# Reading a nanobody interface on an FeS cluster biogenesis protein

The nanobody covers a surface of loops and short stretches of strand on an FeS cluster biogenesis domain-containing protein from Paucilactobacillus suebicus. All structures and binding outcomes here come from computation, not measurement.

Target: MVKMKLTVSKEAAKYIENHLNHPNQKLLLSYDDGVGPFSKVGVCSLDTAFQIIAVSKELPTPDYDAKLESNIGEFEYKAYSKAYLGENLRLDLNEKYKTLSLSSEEETLDSSIVLLDLTGNTEEFV

Starting nanobody: QVQLQESGGGLVQAGGSLRLSCAASAAISDLGYIGWYRQAPGKERAAAAAAVGNRAYTAADSVKGRFTISRDNAKNTVYLQMNSLKPEDTAVYYCAALLSSDGGRLYWGQGTQVTVSS

Folding the sequences together gives this model.
Amino acid sequence: MVKMKLTVSKEAAKYIENHLNHPNQKLLLSYDDGVGPFSKVGVCSLDTAFQIIAVSKELPTPDYDAKLESNIGEFEYKAYSKAYLGENLRLDLNEKYKTLSLSSEEETLDSSIVLLDLTGNTEEFV
Amino acid sequence: QVQLQESGGGLVQAGGSLRLSCAASAAISDLGYIGWYRQAPGKERAAAAAAVGNRAYTAADSVKGRFTISRDNAKNTVYLQMNSLKPEDTAVYYCAALLSSDGGRLYWGQGTQVTVSS
């Protein structure tokens, strides 16, 4: 059985680390379908947007019941969203626009992924 | 611009209850995520409970079964119901929210003190 993998480009990894860097964080690759405490209310399933969310390791995330390995660490994700992801995933940074894109081998899945820091970090974002 | 203001804190005996309120300056139907965080003396601010809309929430194991989030959209207010309070729950409690139009930026209230005496 082929394990899902996520490859994060050097530029995307640095961008993520600059925005999500709490030592006690865990990372979610979140299919934003209105399910769970971190998805938008009323989002249509035809809007296949993904987010990267940092939460405290101690906060239970039962909706994120699968794990995805990457070169920058583990992400939790909603197991049923595998149907929309594929097995070999990439995160890349468009350096001109500072946007993260998620892609599979065959297609772009989301061209502008949002980063959310929900760890309670009090440092101000810029 | 969204402002959040917590209220309802105070002194309570162990085993008692409090309800915290978080009044928002904009419609809370436009808020994607709302979290209640707390900061005890000498500790980092940490999530106690979090929710999106009326659909789902999560709570830290230390407060699970004792704290509940609810909303009143007509009053633009979110509540944290805190039951079976323990001295360990003594902290400043903060409401934080995401505005769906702002992406990844939390808006923070000023905090309300909760003190639980033994």
């Amino acid at each position: 059985m082929v394990k899902m993998k996520l490859t994060v480009s050097k530029e995307a990894a640095k961008y993520i680390e600059n925005h999500l860097n709490h030592p006690n964080q865990k990372l979610l690759l979140s299919y934003d379908d209105g399910v769970g405490p971190f998805s938008k209310v009323g989002v249509c399933s035809l809007d296949t947007a993904f987010q990267i969310i940092a939460v405290s390791k101690e906060l239970p995330t039962p909706d994120y019941d699968a794990k995805l390995e990457s070169n920058i660490g583990e992400f939790e994700y909603k197991a049923y969203s595998k149907a929309y992801l594929g097995e070999n995933l990439r995160l890349d940074l468009n350096e001109k626009y500072k946007t993260l894109s998620l892609s599979s081998e065959e297609e772009t899945l989301d061209s502008s992924i949002v980063l959310l820091d929900l760890t309670g970090n009090t440092e101000e974002f810029v | 611009q969204v402002q959040l203001q917590e209220s309802g804190g105070g002194l309570v005996q162990a085993g008692g209850s409090l309800r915290l309120s978080c009044a928002a300056s904009a419609a809370i139907s436009d808020l994607g995520y709302i979290g209640w965080y707390r900061q005890a003396p000498g500790k980092e601010r940490a999530a106690a409970a979090a929710a999106v809309g009326n659909r789902a929430y999560t709570a830290a194991d230390s407060v699970k079964g004792r704290f509940t989030i609810s909303r009143d959209n007509a009053k633009n207010t979110v509540y944290l119901q805190m039951n079976s309070l323990k001295p360990e729950d003594t902290a400043v409690y903060y409401c934080a929210a995401l505005l769906s139009s702002d992406g990844g930026r939390l808006y923070w209230g000023q905090g309300t003190q909760v003190t639980v005496s033994s």

Numbering runs sequentially along each chain, without an antibody scheme. Every substitution is in the binder, and each mutant is compared with the working design, the best so far.

## 1. Position 98

What does serine do in place of CDR3 Leu98, which lies against target Leu116?

Result: The mutant is far inferior by the score, with no reliable pose. A small polar side chain probably cannot replace the leucine's hydrophobic contact.

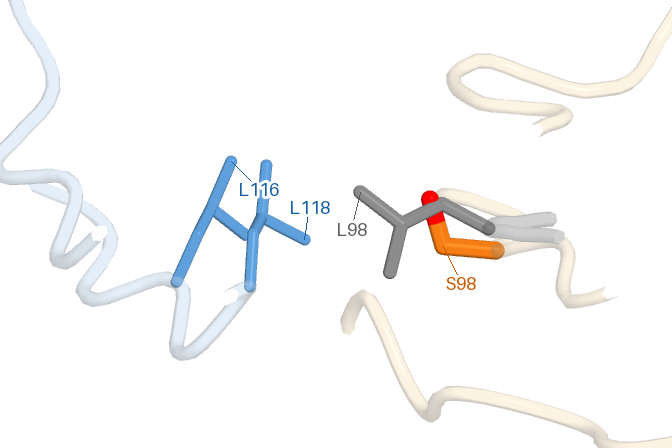
Serine in place of Leu98 near target Leu116 and Leu118, with the old side chain gray, the new orange and the target blue. In every panel, a dashed line is a polar contact in that particular model; the description keeps to bonds found in a majority of the models.

## 2. Positions 58, 98 and 105

Thr58 touches target Pro37, Leu59 and Pro60, Leu98 touches Leu116, and Arg105 forms a salt bridge with Glu124. What if alanine, glycine and serine, respectively, replace them?

Result: By the score this is far inferior, and its placement is uncertain. Removing Leu98 may be enough, though the effects cannot be separated.

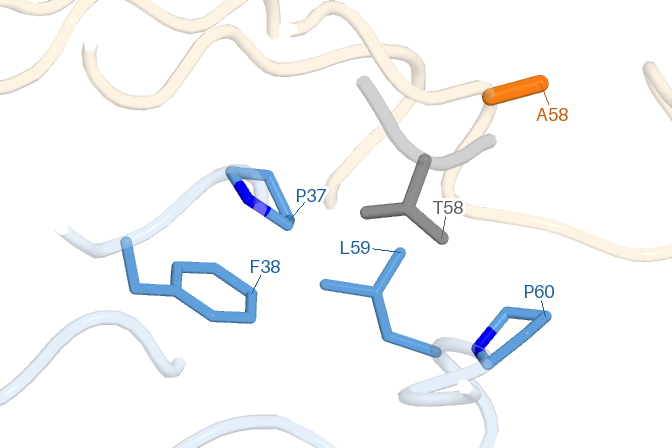
Alanine in place of Thr58, with target Pro37, Leu59 and Pro60.

## 3. Positions 33, 52 and 57

Tyr33 meets target Phe38 and Leu118, Val52 lies along Pro37 to Lys40, and Tyr57 grazes Pro37. How do leucine, threonine and phenylalanine, respectively, fare?

Result: The combination is far inferior by the score and has no dependable pose. Losing the ring at 33 or adding polarity at 52 could contribute.

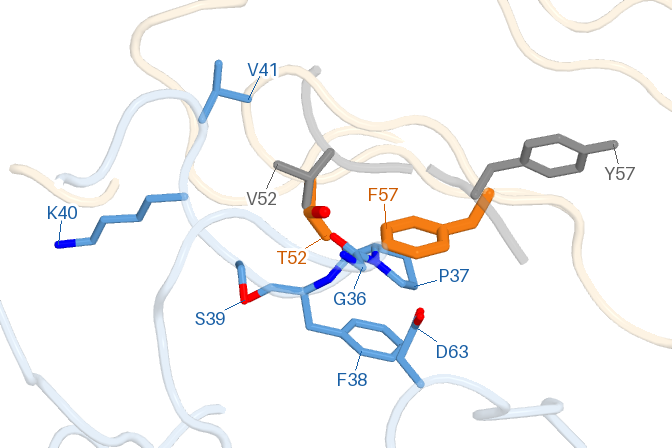
Threonine in place of Val52 and phenylalanine in place of Tyr57, beside target Gly36 to Val41.

## 4. Positions 34, 52 and 56

Ile34 has no lasting contact, Val52 lies along target Pro37 to Lys40, and Ala56 touches Gly36. What follows from valine, isoleucine and aspartate, respectively?

Result: Far superior by the score, this becomes the working design. The pose shifts, leaving Ile52 only brushing Pro37. Asp56 hydrogen-bonds to the target's Gly36 backbone but sits near the like charge of Asp63. No single substitution can be credited.

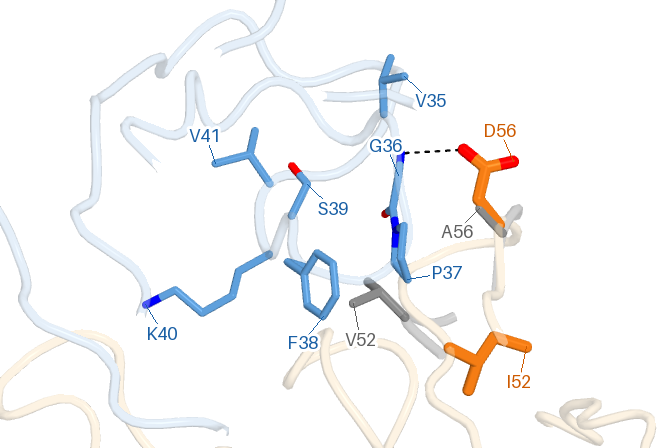
Isoleucine in place of Val52 and aspartate in place of Ala56, beside target Val35 to Val41.

## 5. Position 33

Can methionine stand in place of CDR1 Tyr33, against target Phe38 and Leu118?

Result: The score rates it far inferior. The binder shifts, and Met33 keeps Leu118 but loses Phe38, suggesting that a flexible chain cannot do the aromatic ring's job.

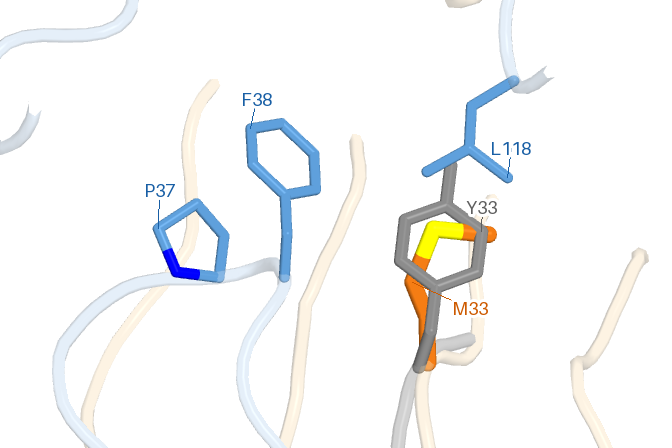
Methionine in place of Tyr33, with target Phe38 and Leu118.

## 6. Positions 55, 103 and 104

Arg55 and Gly103 make no steady contact, and Gly104 skims target Val114 to Asp117. What do glutamate, phenylalanine and proline, respectively, bring?

Result: This mutant is superior by the score and is carried forward. In a shifted pose, Phe103 meets target Phe38, Lys40, Gln51 and Val114, Pro104 rests on Val114, and Glu55 stays clear. Added packing and a stiffer CDR3 are plausible reasons.

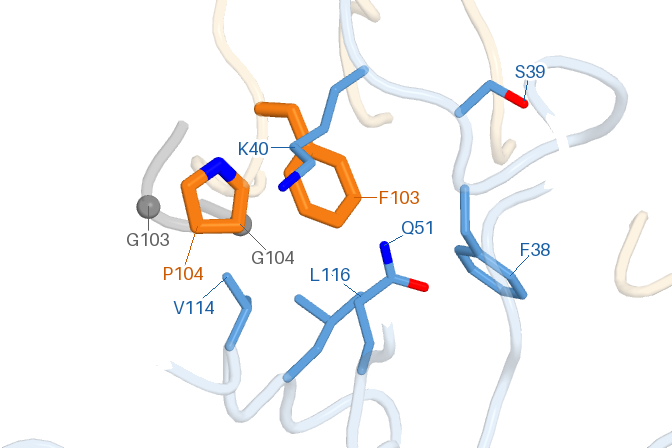
Phenylalanine in place of Gly103 and proline in place of Gly104, with target Phe38, Lys40, Gln51 and Val114.

## 7. Positions 33, 98 and 104

Tyr33 contacts target Pro37, Phe38 and Leu118, Leu98 meets Phe38 and Leu116, and Pro104 touches Val114. What if they become proline, alanine and arginine, respectively?

Result: The outcome is far inferior by the score, without a trustworthy pose. Stripping two hydrophobic partners from target Phe38 may explain it.

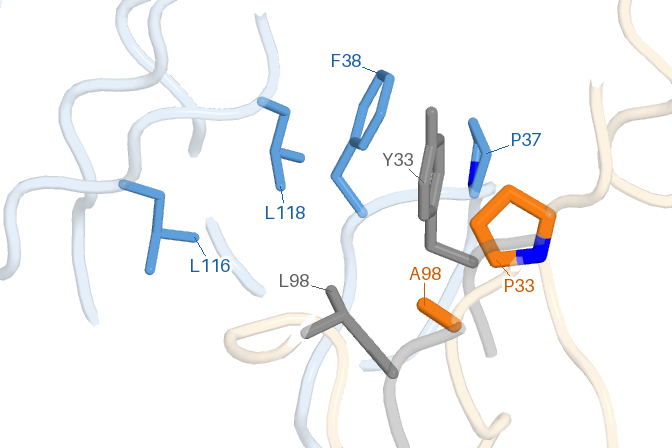
Proline in place of Tyr33 and alanine in place of Leu98, with target Phe38, Leu116 and Leu118.

## 8. Position 56

Asp56 now has no steady target contact. Does alanine in its place matter?

Result: The mutant is superior by the score and becomes the working design. Ala56 makes no lasting contact either, although binder Arg105 gains target Phe125. Shedding a charge near an acidic target may help, but the contacts give no clear explanation.

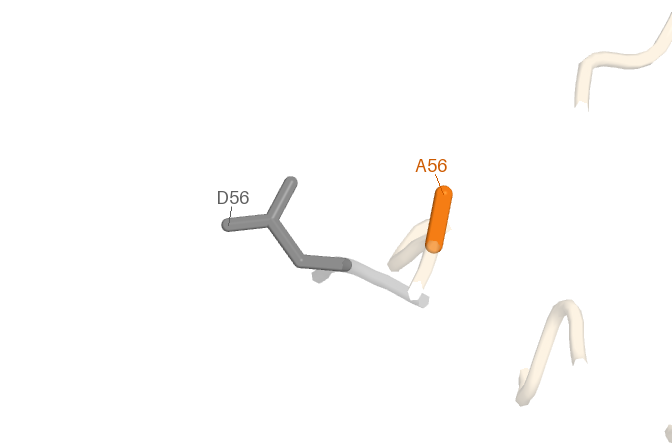
Alanine in place of Asp56, with no target residue close enough to draw.

## 9. Position 57

CDR2 Tyr57 now rests on target Leu59, Pro60 and Pro62. How does arginine do in its place?

Result: It is far inferior by the score. Arg57 keeps both prolines but loses Leu59, and binder Ile52 leaves target Phe38. This nonpolar patch seems to suit a ring better than a charged chain.

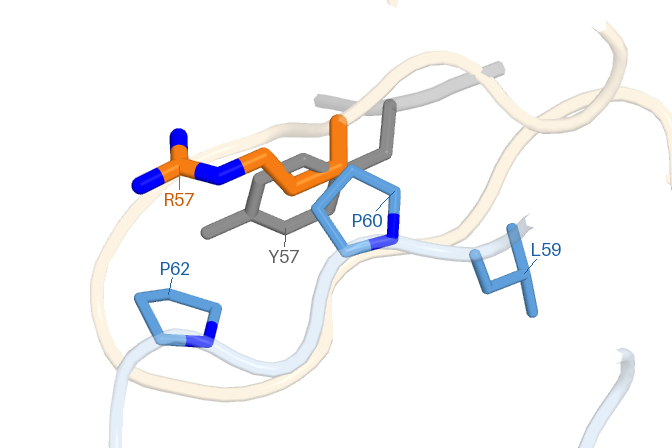
Arginine in place of Tyr57, with target Leu59, Pro60 and Pro62.

## 10. Position 32

Gly32 only brushes target Pro37. What happens with tyrosine in its place?

Result: By the score, the mutant is far inferior. Tyr32 hydrogen-bonds to the target backbone at Phe38 and Ser39, but the pose shifts and binder Tyr57 loses its whole patch. The extra bulk apparently displaces more valuable contacts.

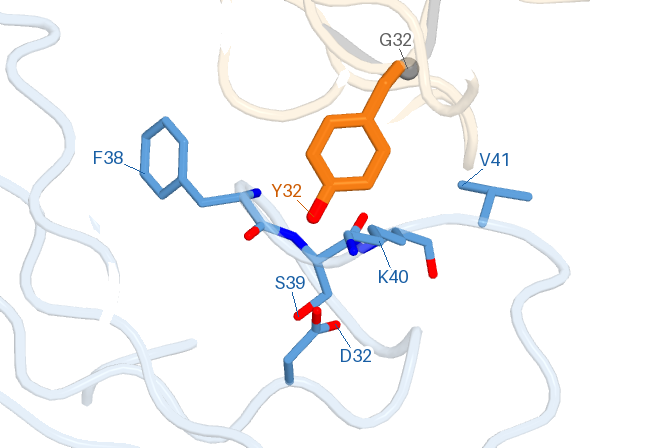
Tyrosine in place of Gly32, with target Phe38, Ser39 and Lys40.

## 11. Position 104

Pro104 sits against target Val114 and Phe125. What about histidine in its place?

Result: The score finds it far inferior. His104 keeps only Val114, while binder Leu98 loses target Phe38 and binder Phe103 loses Gln51. Proline may hold CDR3 in shape for its neighbours.

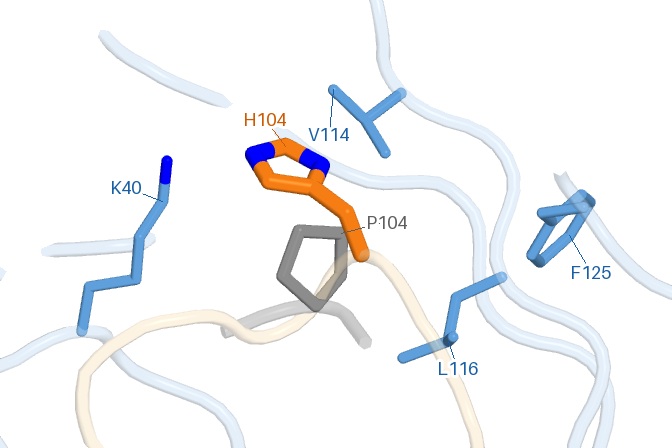
Histidine in place of Pro104, with target Val114 and Phe125.

## 12. Positions 52, 59 and 101

Ile52 touches target Pro37, Phe38 and Leu59, Ala59 contacts Ser56 and Leu59, and Ser101 grazes Val41. What comes of tyrosine at the first two and valine at the third?

Result: Together they are far inferior by the score. Val101 gains target Phe38 and Lys40, but Tyr59 loses the backbone hydrogen bond to Ser56 and binder Tyr57 leaves its patch as the pose moves. Crowding in CDR2 is a possible cause.

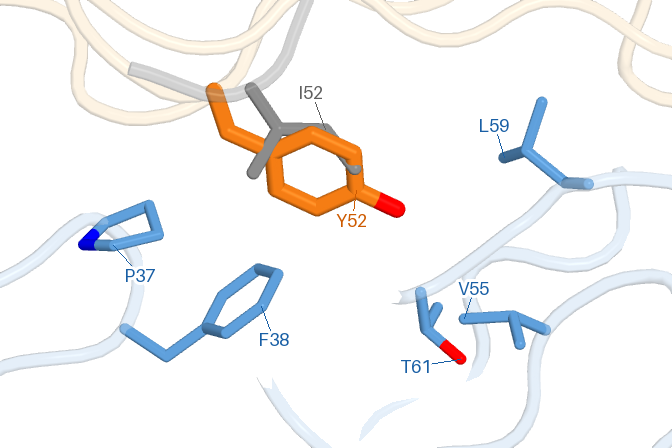
Tyrosine in place of Ile52, with target Pro37, Phe38 and Leu59.

## 13. Positions 32, 53 and 103

Gly32 and Gly53 skim target Pro37, while Phe103 contacts Phe38 to Lys40, Gln51 and Leu116. How do arginine, tryptophan and tyrosine, respectively, compare?

Result: This mutant is far inferior by the score. Tyr103 hydrogen-bonds to target Gln51 but loses Phe38, and Trp53 finds no steady partner. Arg32 bonds to the same backbone as Tyr32 did, again with a shifted pose, so bulk at 32 is a suspect.

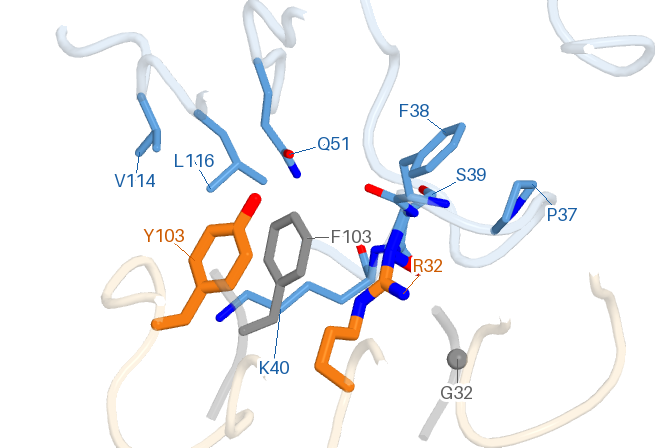
Tyrosine in place of Phe103 and arginine in place of Gly32, with target Phe38, Ser39, Lys40 and Gln51.

## 14. Position 103

What does glycine do in place of Phe103, whose ring lies among target Phe38 to Lys40, Gln51 and Leu116?

Result: It proves far inferior by the score. Gly103 holds none of those contacts, and binder Leu98 and Pro104 each lose a partner. This lone substitution suggests that the ring anchors CDR3.

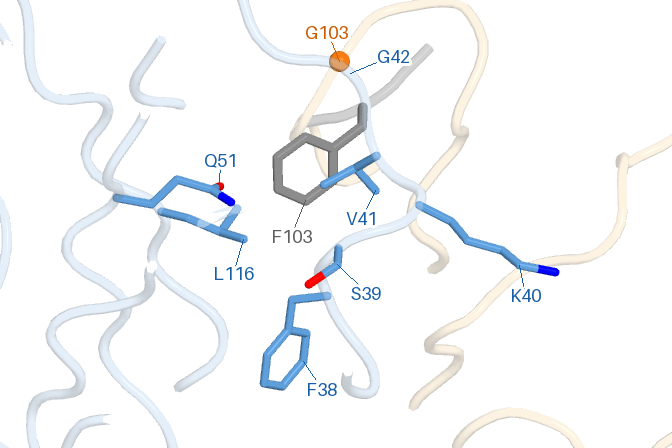
Glycine in place of Phe103, with target Phe38, Lys40, Gln51 and Leu116.

## 15. Positions 31, 54 and 103

Leu31 and Asn54 have no lasting contacts, and Phe103 occupies the site between target Phe38 and Leu116. What if phenylalanine, aspartate and serine, respectively, replace them?

Result: The mutant is inferior by the score. None of the new residues steadily touches the target. Losing the ring at 103 probably matters, but the contacts do not show why the drop is smaller than with glycine.

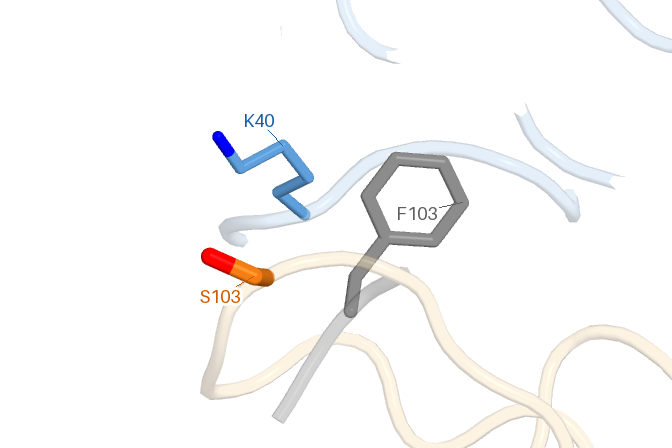
Serine in place of Phe103, with target Lys40.

## 16. Positions 59, 100 and 104

Ala59 contacts target Ser56 and Leu59, Ser100 grazes Ser39 and Val41, and Pro104 meets Val114 and Phe125. How do leucine, alanine and aspartate, respectively, fare?

Result: The score places this far inferior. Ala100 gains a backbone hydrogen bond with target Val41, but the new leucine loses the one to Ser56, and Asp104 hardly reaches Val114. A charge seems ill suited to that nonpolar spot, though it is not tested alone.

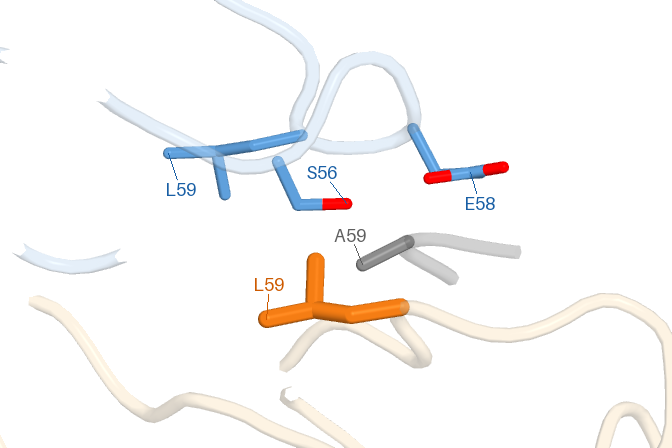
Leucine in place of Ala59, with target Ser56, Glu58 and Leu59.

## 17. Position 33

What happens with arginine in place of Tyr33, against target Phe38 and Leu118?

Result: The mutant is far inferior by the score and has no reliable pose. Like methionine, arginine lacks the ring this hydrophobic site appears to prefer.

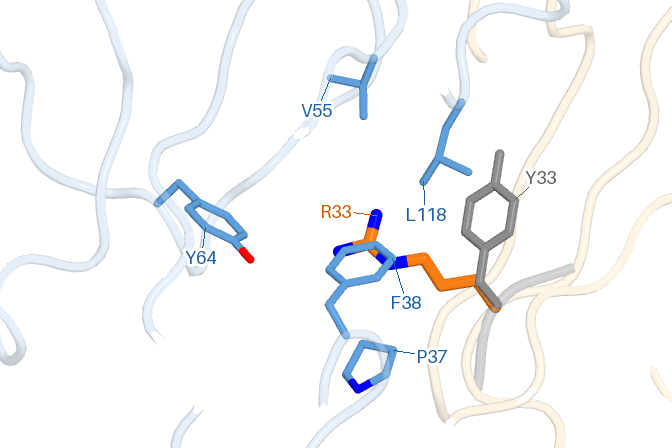
Arginine in place of Tyr33, with target Phe38 and Leu118.

## What the target wants

The best design is mutant 8, far superior to the start by the score. It carries Val34, Ile52, Glu55, Phe103 and Pro104, with alanine restored at 56.

Final nanobody: QVQLQESGGGLVQAGGSLRLSCAASAAISDLGYVGWYRQAPGKERAAAAAAIGNEAYTAADSVKGRFTISRDNAKNTVYLQMNSLKPEDTAVYYCAALLSSDFPRLYWGQGTQVTVSS

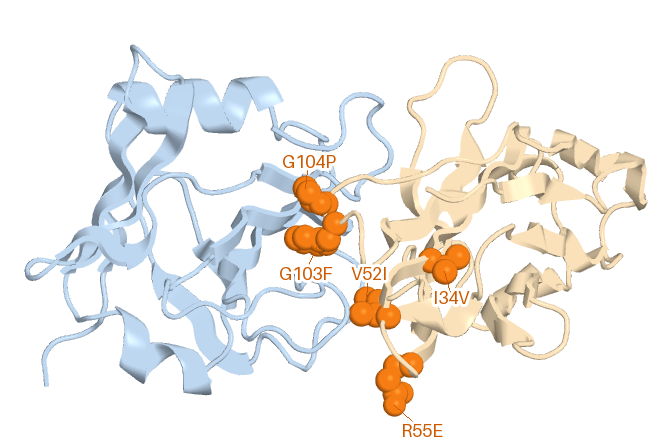
The final complex, with the target pale blue, the binder pale orange and side chains that differ from the start as orange spheres.

The predictions favor hydrophobic packing around target Phe38, Leu116 and Leu118, supplied by aromatic Tyr33 and Phe103 and aliphatic Leu98. They also favor binder Tyr57 on target Leu59, Pro60 and Pro62, and a rigid Pro104 against target Val114 and Phe125. Binder Ile52 and Ala59 contribute in the model but are never changed alone. Framework Tyr37, Arg45 and Trp108 add hydrogen bonds to target Leu118, Gly120 and Glu124.

For stronger predicted binding, keep position 32 small and prefer alanine to aspartate at 56. Avoid shrinking 98 or 103, putting charges at 33 or 57, and gaining hydrogen bonds at the cost of established packing.